# Reshaping a nanobody against a DUF4258 protein

Our target is a DUF4258 domain-containing protein from Streptomycetaceae.

Target sequence: MSEVPLEEAEPARKAFGDLTEGERDAVREALAVIARDPTAGREIPGWRPPSVEYTYTTPLARDSAEAITVVYTHTPGMGVTVVYYFRDPQVVD

Starting nanobody, numbered sequentially rather than by an antibody scheme: QLQLVESGGGLVQAGGSMRLSCAASRNTINPIMGWHRQAPGKQRELVAKILVDITDYADSVKGRFTISRDNTKNTVYLQMNSLKVEDTAVYYCAAIDLRTLQEYWGQGTQVTVSS

Predicted starting complex, target first:
């Protein structure tokens, strides 16, 4: 099992369309990582019980200096659903 | 530094309806927002949460409560219908900033359901 199935929800599909080509490339690389290891992201607090929701933040895109944060869900034994993407402006501490 | 201000609580008769509002002090990047409640002598429990447009509810309120968001006002709502005495609690708005994963909590608003 080298990769899990990955789907995009409608809000993610719309947000993807608003990205630059460099941002889309960074996202595609992140999705490949997530499909191989759905726990690669940071867990979003689940407010009890533990969350099945995660974020994963890309490196800066080559053409916009923006990192893109992928918001996704994963239930163990199932695939990944990407719920949203957003530009994550890098704030220096 | 996100501040959450709840409003809309009060006294209502069983079977009635009430709408809670939670205004965020600034627009953050698509936070997770939700409502929790704590009845006297009980632990705080999640009632409803919204992530982007995906909602999730406690079993005890499904079909009766609806969470919604108005992004133009940075506000989330909890519409509570068919209220029961056991819904009596302090209701807290909470948010998680998706960038930092920091949790933010409001001060709470009392909901009292009388028979």
């Amino acid at each position: 099992m080298s990769e899990v199935p990955l789907e995009e929800a409608e809000p993610a599909r719309k947000a993807f369309g608003d990205l630059t080509e460099g941002e889309r490339d960074a996202v595609r690389e992140a999705l490949a990582v997530i499909a191989r290891d759905p726990t690669a992201g940071r867990e979003i607090p689940g407010w009890r019980p533990p969350s099945v929701e995660y974020t994963y933040t890309t490196p800066l895109a080559r053409d916009s200096a923006e990192a893109i944060t992928v918001v996704y869900t994963h239930t163990p034994g199932m695939g990944v659903t990407v719920v949203y993407y957003f530009r994550d402006p890098q704030v220096v501490d | 530094q996100l501040q959450l201000v709840e409003s809309g609580g009060g006294l209502v008769q069983a079977g009635g309806s009430m709408r809670l509002s939670c205004a965020a002090s600034r627009n953050t990047i698509n936070p997770i927002m939700g409502w929790h409640r704590q009845a006297p002598g009980k632990q705080r429990e999640l009632v409803a949460k919204i992530l982007v447009d995906i909602t999730d509810y406690a079993d005890s309120v499904k079909g009766r409560f609806t969470i919604s968001r108005d992004n133009t006002k940075n506000t989330v709502y909890l519409q509570m219908n068919s209220l029961k005495v056991e819904d009596t609690a302090v209701y807290y708005c909470a948010a998680i900033d998706l960038r930092t994963l920091q949790e933010y909590w409001g001060q709470g608003t009392q909901v009292t359901v009388s028979s």

Every structure and binding outcome here is computed, not measured.

## CDR3 and the target surface around F86 and D88

We begin with R99K, in the binder's CDR3. After this change, predicted affinity is about level with the parent, our best design so far, which stays in place. R99 rests against target D88. Lysine keeps that contact, adding a salt bridge to D88 and a backbone hydrogen bond with target R42, while binder E103 loses its hydrogen bond to target W47. One long, positive side chain seems to serve about as well as the other.

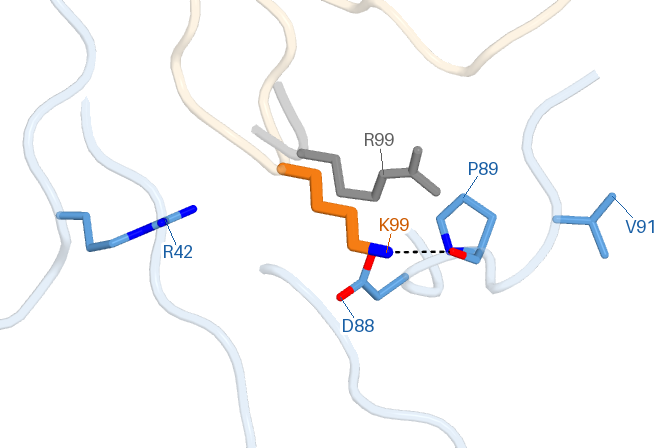
R99K beside target R42, D88, P89 and V91, with the old side chain gray, the new one orange and target residues blue. Dashes in these pictures mark polar contacts in a single prediction; the text goes by what most predictions agree on, which may be fewer bonds.

Next comes I29Y/L98V/R99H, which is expected to make the nanobody bind worse. In CDR1, Y29 meets target F86 as isoleucine did. The shorter V98 keeps F86 but trades target I44 for T55. H99 hydrogen-bonds to target D88 and touches F86 and Q90. Both new CDR3 residues make backbone hydrogen bonds with target R42, while binder E103 loses its bond to target W47. We cannot pin the loss on any single change.

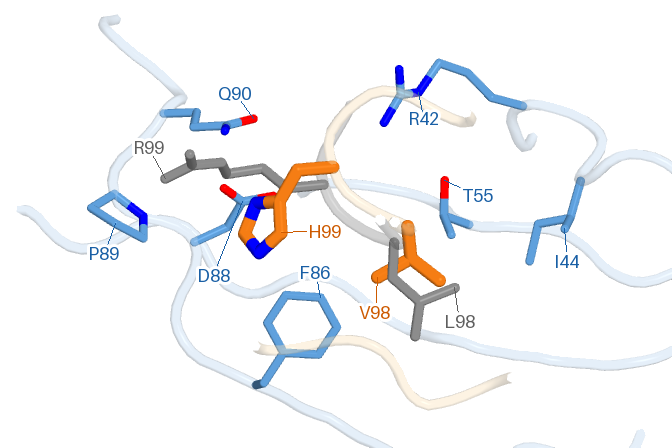
R99H and L98V with target R42, I44, T55, F86, D88 and Q90.

Now take L98Y alone. Per the model, it probably impairs recognition. Leucine lies against target I44 and F86, whereas tyrosine leaves I44 and meets T55, V71 and F86. Binder R99 gains a salt bridge to target D88, apparently without making up the difference.

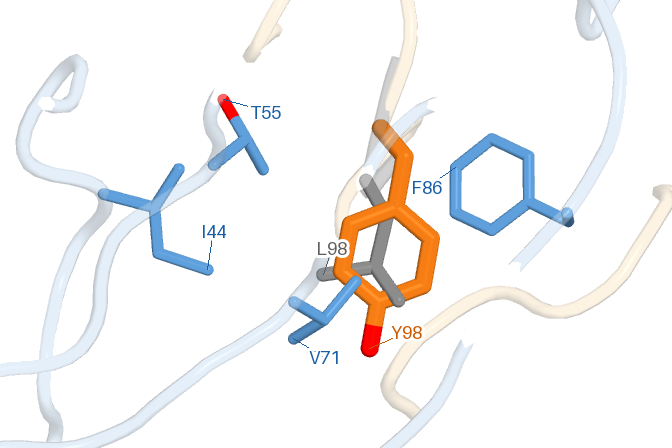
L98Y among target I44, T55, V71 and F86.

What about L98F? Under this change, modelled binding is worse. Phenylalanine touches target V71 and F86, and it too lets go of I44. So tyrosine's hydroxyl is unlikely to be the whole problem. Valine and both rings all lose I44, suggesting that leucine has the length and shape to span this hydrophobic patch.

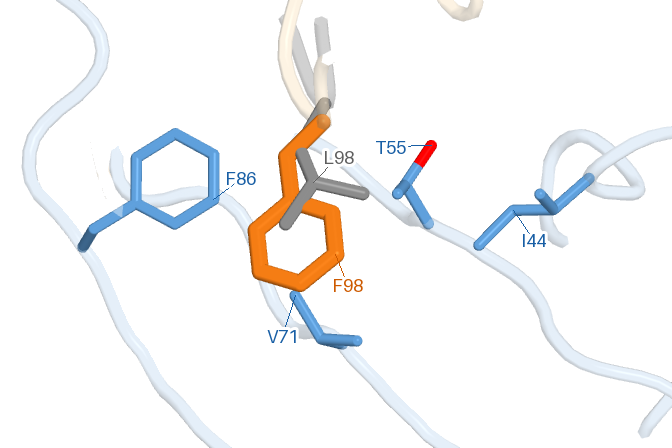
L98F among target I44, T55, V71 and F86.

After I96Y, the binder is predicted to lose affinity relative to the parent. Isoleucine nestles against target I44, P45 and W47, and tyrosine retains only P45. The pose shifts: binder P31 reaches target F86 and P89, binder I32 and H36 leave target W47, and binder V52 leaves target P11. The ring may be too bulky for the original fit.

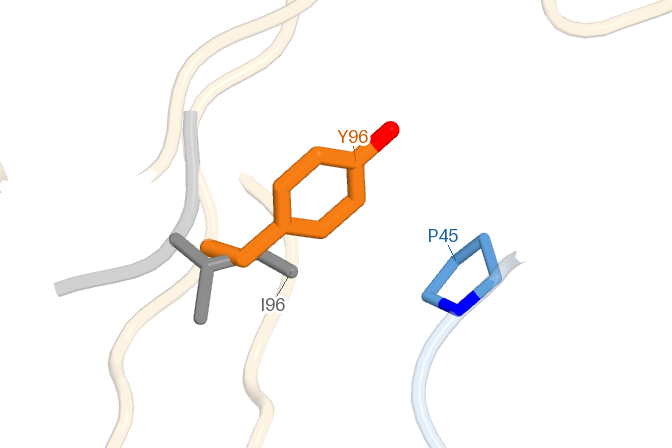
I96Y near target P45, with the old binder laid onto the new pose.

Then we have R99S, which makes for a better binder in the prediction. Where arginine leaned on target D88, serine hydrogen-bonds to it, and both S99 and its neighbor T100 now touch target Q90. A small hydroxyl side chain plausibly lets the loop settle closer while engaging the carboxylate. This design becomes the parent.

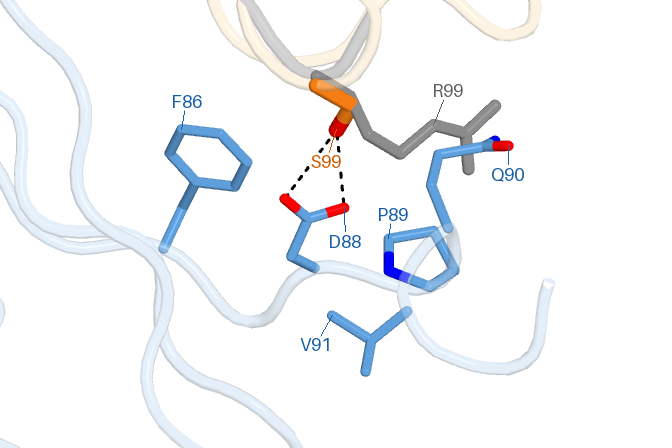
R99S with target F86, D88, P89, Q90 and V91.

## CDR2 and CDR3, facing target R48 and D88

The next trial is L51T/D56Y/S99A. According to the model, it probably impairs recognition severely. Binder L51 sits against target E53 and V83, but threonine only grazes V71 and V83. Y56 gives up the aspartate's salt bridge to target R48 and finds no lasting partner. A99, lacking a hydroxyl, loses the hydrogen bond to target D88, and binder T100 leaves target Q90. Packing and polar pairing go together, so their costs cannot be separated.

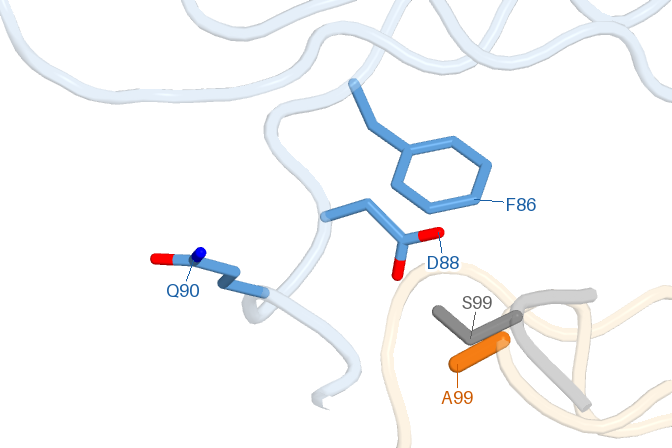
S99A with target F86, D88 and Q90.

Under D56G/S99N/E103R, computed binding is far worse. In the parent, these positions supply the salt bridge to target R48, the hydrogen bond to target D88 and a contact with target P45. Removing acidic residues and adding an arginine could be unfavorable near R48, but the variant cannot be placed reliably on the target, so we have no new contacts to check.

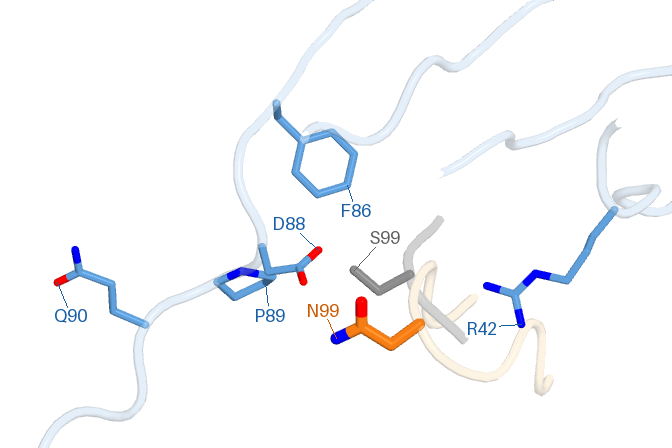
S99N with target R42, F86, D88, P89 and Q90.

## Across the three loops

We turn to CDR1 and P31A. After this change, the binder shows a predicted gain in affinity, and we carry it forward alongside S99. Neither proline nor alanine holds a stable contact with the target, but neighboring binder N30 gains one with target F86. The effect is presumably indirect: removing proline's backbone constraint may let the loop adjust.

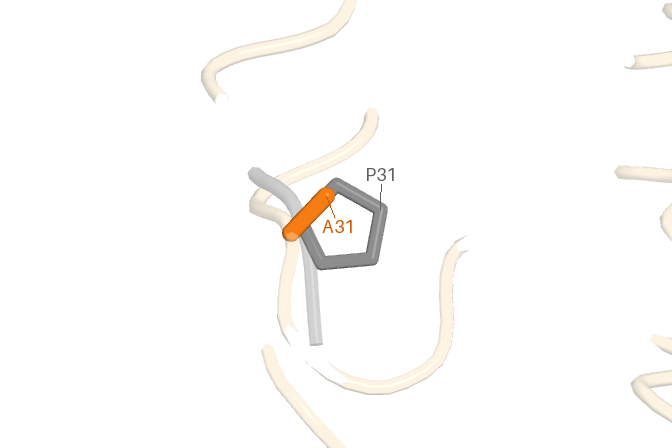
P31A, with no target residue close enough to be drawn.

On this parent, S99R is expected to weaken binding. Arginine lies against target F86 and D88 and makes a backbone hydrogen bond with target R42, but serine's hydrogen bond to D88 and its contact with target Q90 are gone. An opposite charge nearby does not automatically make arginine the better partner.

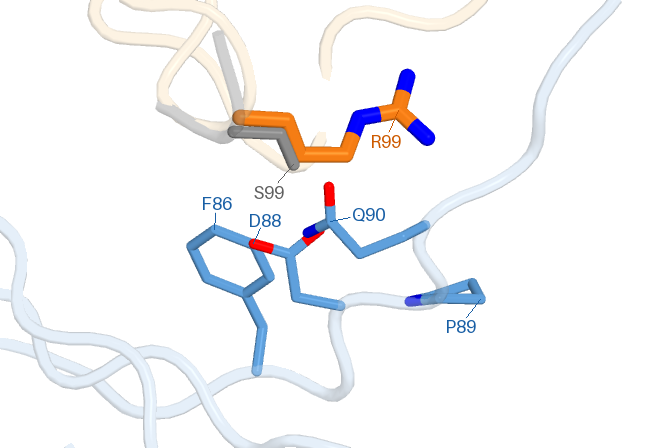
S99R with target F86, D88, P89 and Q90.

Over in CDR2, consider L51W. Per the model, it probably does great harm to recognition. Leucine contacts target V71 and V83; tryptophan keeps both and adds E53. Binder T100 also gains a backbone hydrogen bond with target R42, and binder E103 a contact with target P45. These contacts do not explain the loss, though the large ring may fit poorly against the target's strands.

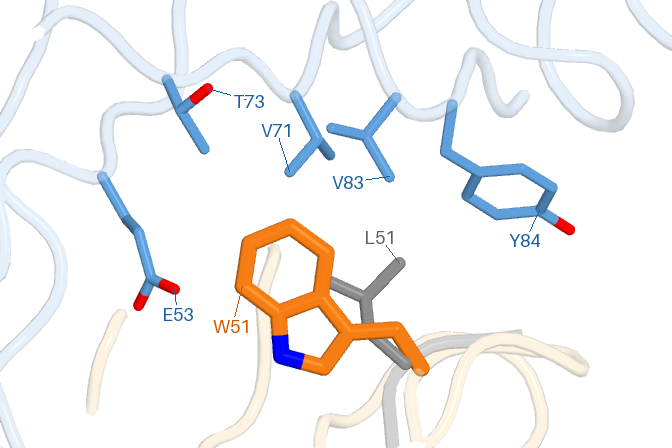
L51W with target E53, V71, T73, V83 and Y84.

Under N30H/T55P/S99R, predicted binding is worse. H30 touches target F86 as asparagine did, and binder position 55 has no persistent partner before or after. R99 replaces serine's hydrogen bond to target D88 with a salt bridge and also engages target R42 and F86. S99R was unfavorable alone on this parent, so it likely contributes, while the other changes remain unresolved.

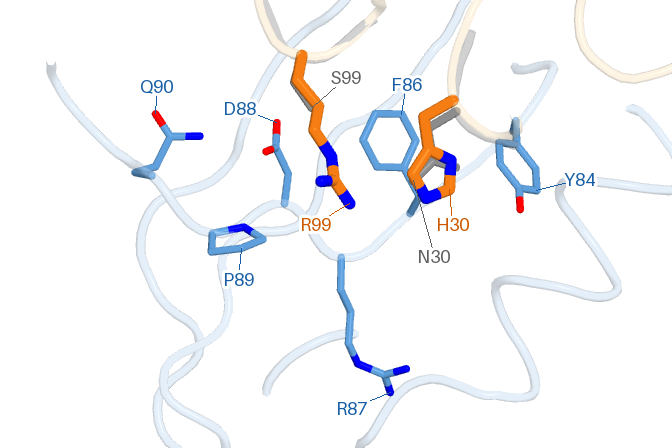
S99R and N30H with target Y84, F86, R87, D88 and Q90.

## The target's R42 to R48 loop and D88

After D53G/A94F/E103T, the binder is predicted to gain affinity, and all three changes join the parent. Binder D53 only brushed target P11, and glycine has no regular contact. A94 lay against target W47, but phenylalanine does not. T103 skims target P45, where glutamate skimmed P45 and W47. Binder I32, H36 and L46 also leave W47, and binder D56 comes near the like charge of target E53. The contacts offer no clear reason for the gain, and no single change can take the credit.

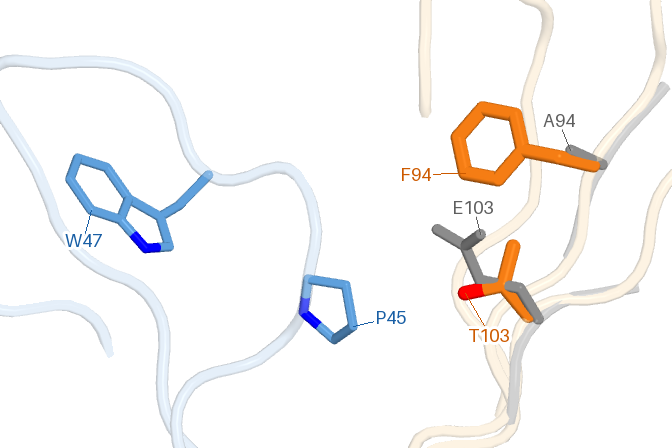
E103T and A94F with target P45 and W47.

Now K49N/Y57D/S99W, which is computed to make the nanobody bind far worse. Neutral N49 loses lysine's salt bridge to target E53 and only brushes W47. D57 loses the backbone hydrogen bond that tyrosine made with target R48. W99 lies against target T57, D88 and P89, without serine's bonds to R42 and D88. Binder I96 also leaves target P45, and binder L98 leaves target T55. Losing polar anchors in both loops is a plausible cause.

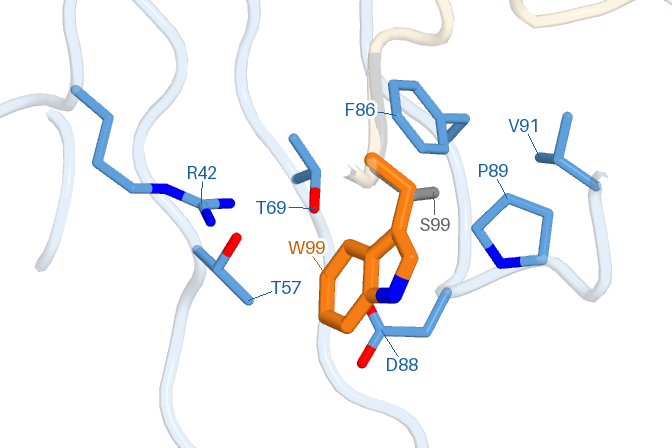
S99W with target R42, T57, F86, D88 and P89.

For L98F/S99Y/L101V, the model says recognition is probably much poorer. In the parent, L98 contacts target I44, T55, V71 and F86, S99 bonds with target R42 and D88, and L101 covers target R42, I44 and P45. The variant has no trustworthy placement, so we can only suspect that adjacent rings crowd the site while valine falls short.

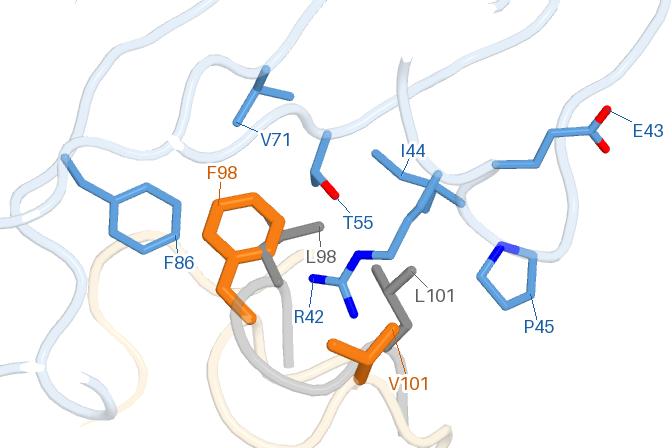
L98F and L101V near target R42, I44, P45, T55, V71 and F86, with the variant laid onto the parent's pose.

Under S99R, applied to the current parent, expected binding is worse. Arginine rests on target F86, D88 and P89 but forfeits serine's hydrogen bonds with R42 and D88, and binder L98 slips off target V71. That again points to a compact polar residue, and S99 stays.

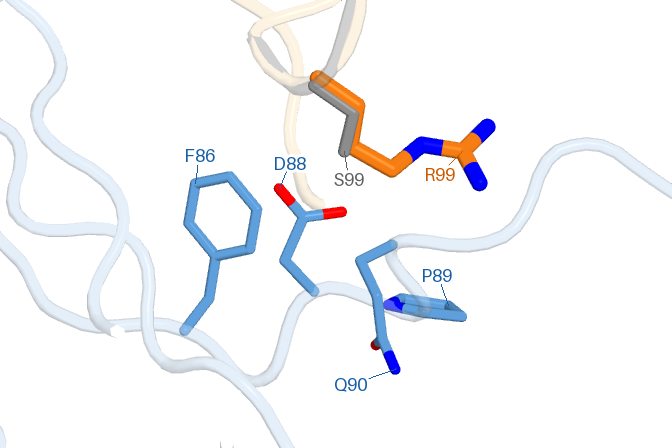
S99R beside target F86, D88, P89 and Q90.

## The whole interface

The best design carries P31A/D53G/A94F/R99S/E103T. It is predicted to bind far better than the starting nanobody, and its interface is modelled with confidence.

Final sequence: QLQLVESGGGLVQAGGSMRLSCAASRNTINAIMGWHRQAPGKQRELVAKILVGITDYADSVKGRFTISRDNTKNTVYLQMNSLKVEDTAVYYCFAIDLSTLQTYWGQGTQVTVSS

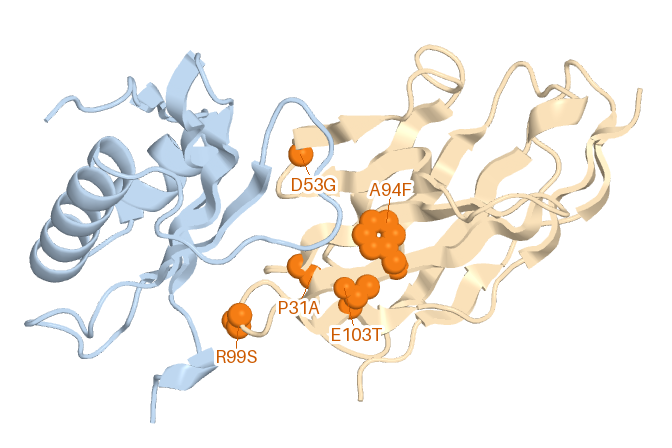
The final complex, with the target pale blue, the binder pale orange and side chains that differ from the start as orange spheres.

So what does this target want? In CDR3, the predictions favor aliphatic side chains: I96, L98 and L101 gather around target I44, with L98 reaching across to F86. At binder position 99 they favor serine, small and able to hydrogen-bond to target D88.

In CDR2, the favored design pairs K49 with target E53 and D56 with target R48, backed by Y57's backbone hydrogen bond, although none of these was changed alone. Hydrophobic binder residues V52 and I54 cover target P11, V83 and Y84. In CDR1, alanine is preferred to proline at 31, with N30 against target F86. D53G/A94F/E103T is supported only as a set.

The predictions argue against tyrosine at binder position 96, tyrosine or phenylalanine at 98, tryptophan at 51 and a return to arginine at 99, as well as combinations that strip away the CDR2 salt bridges.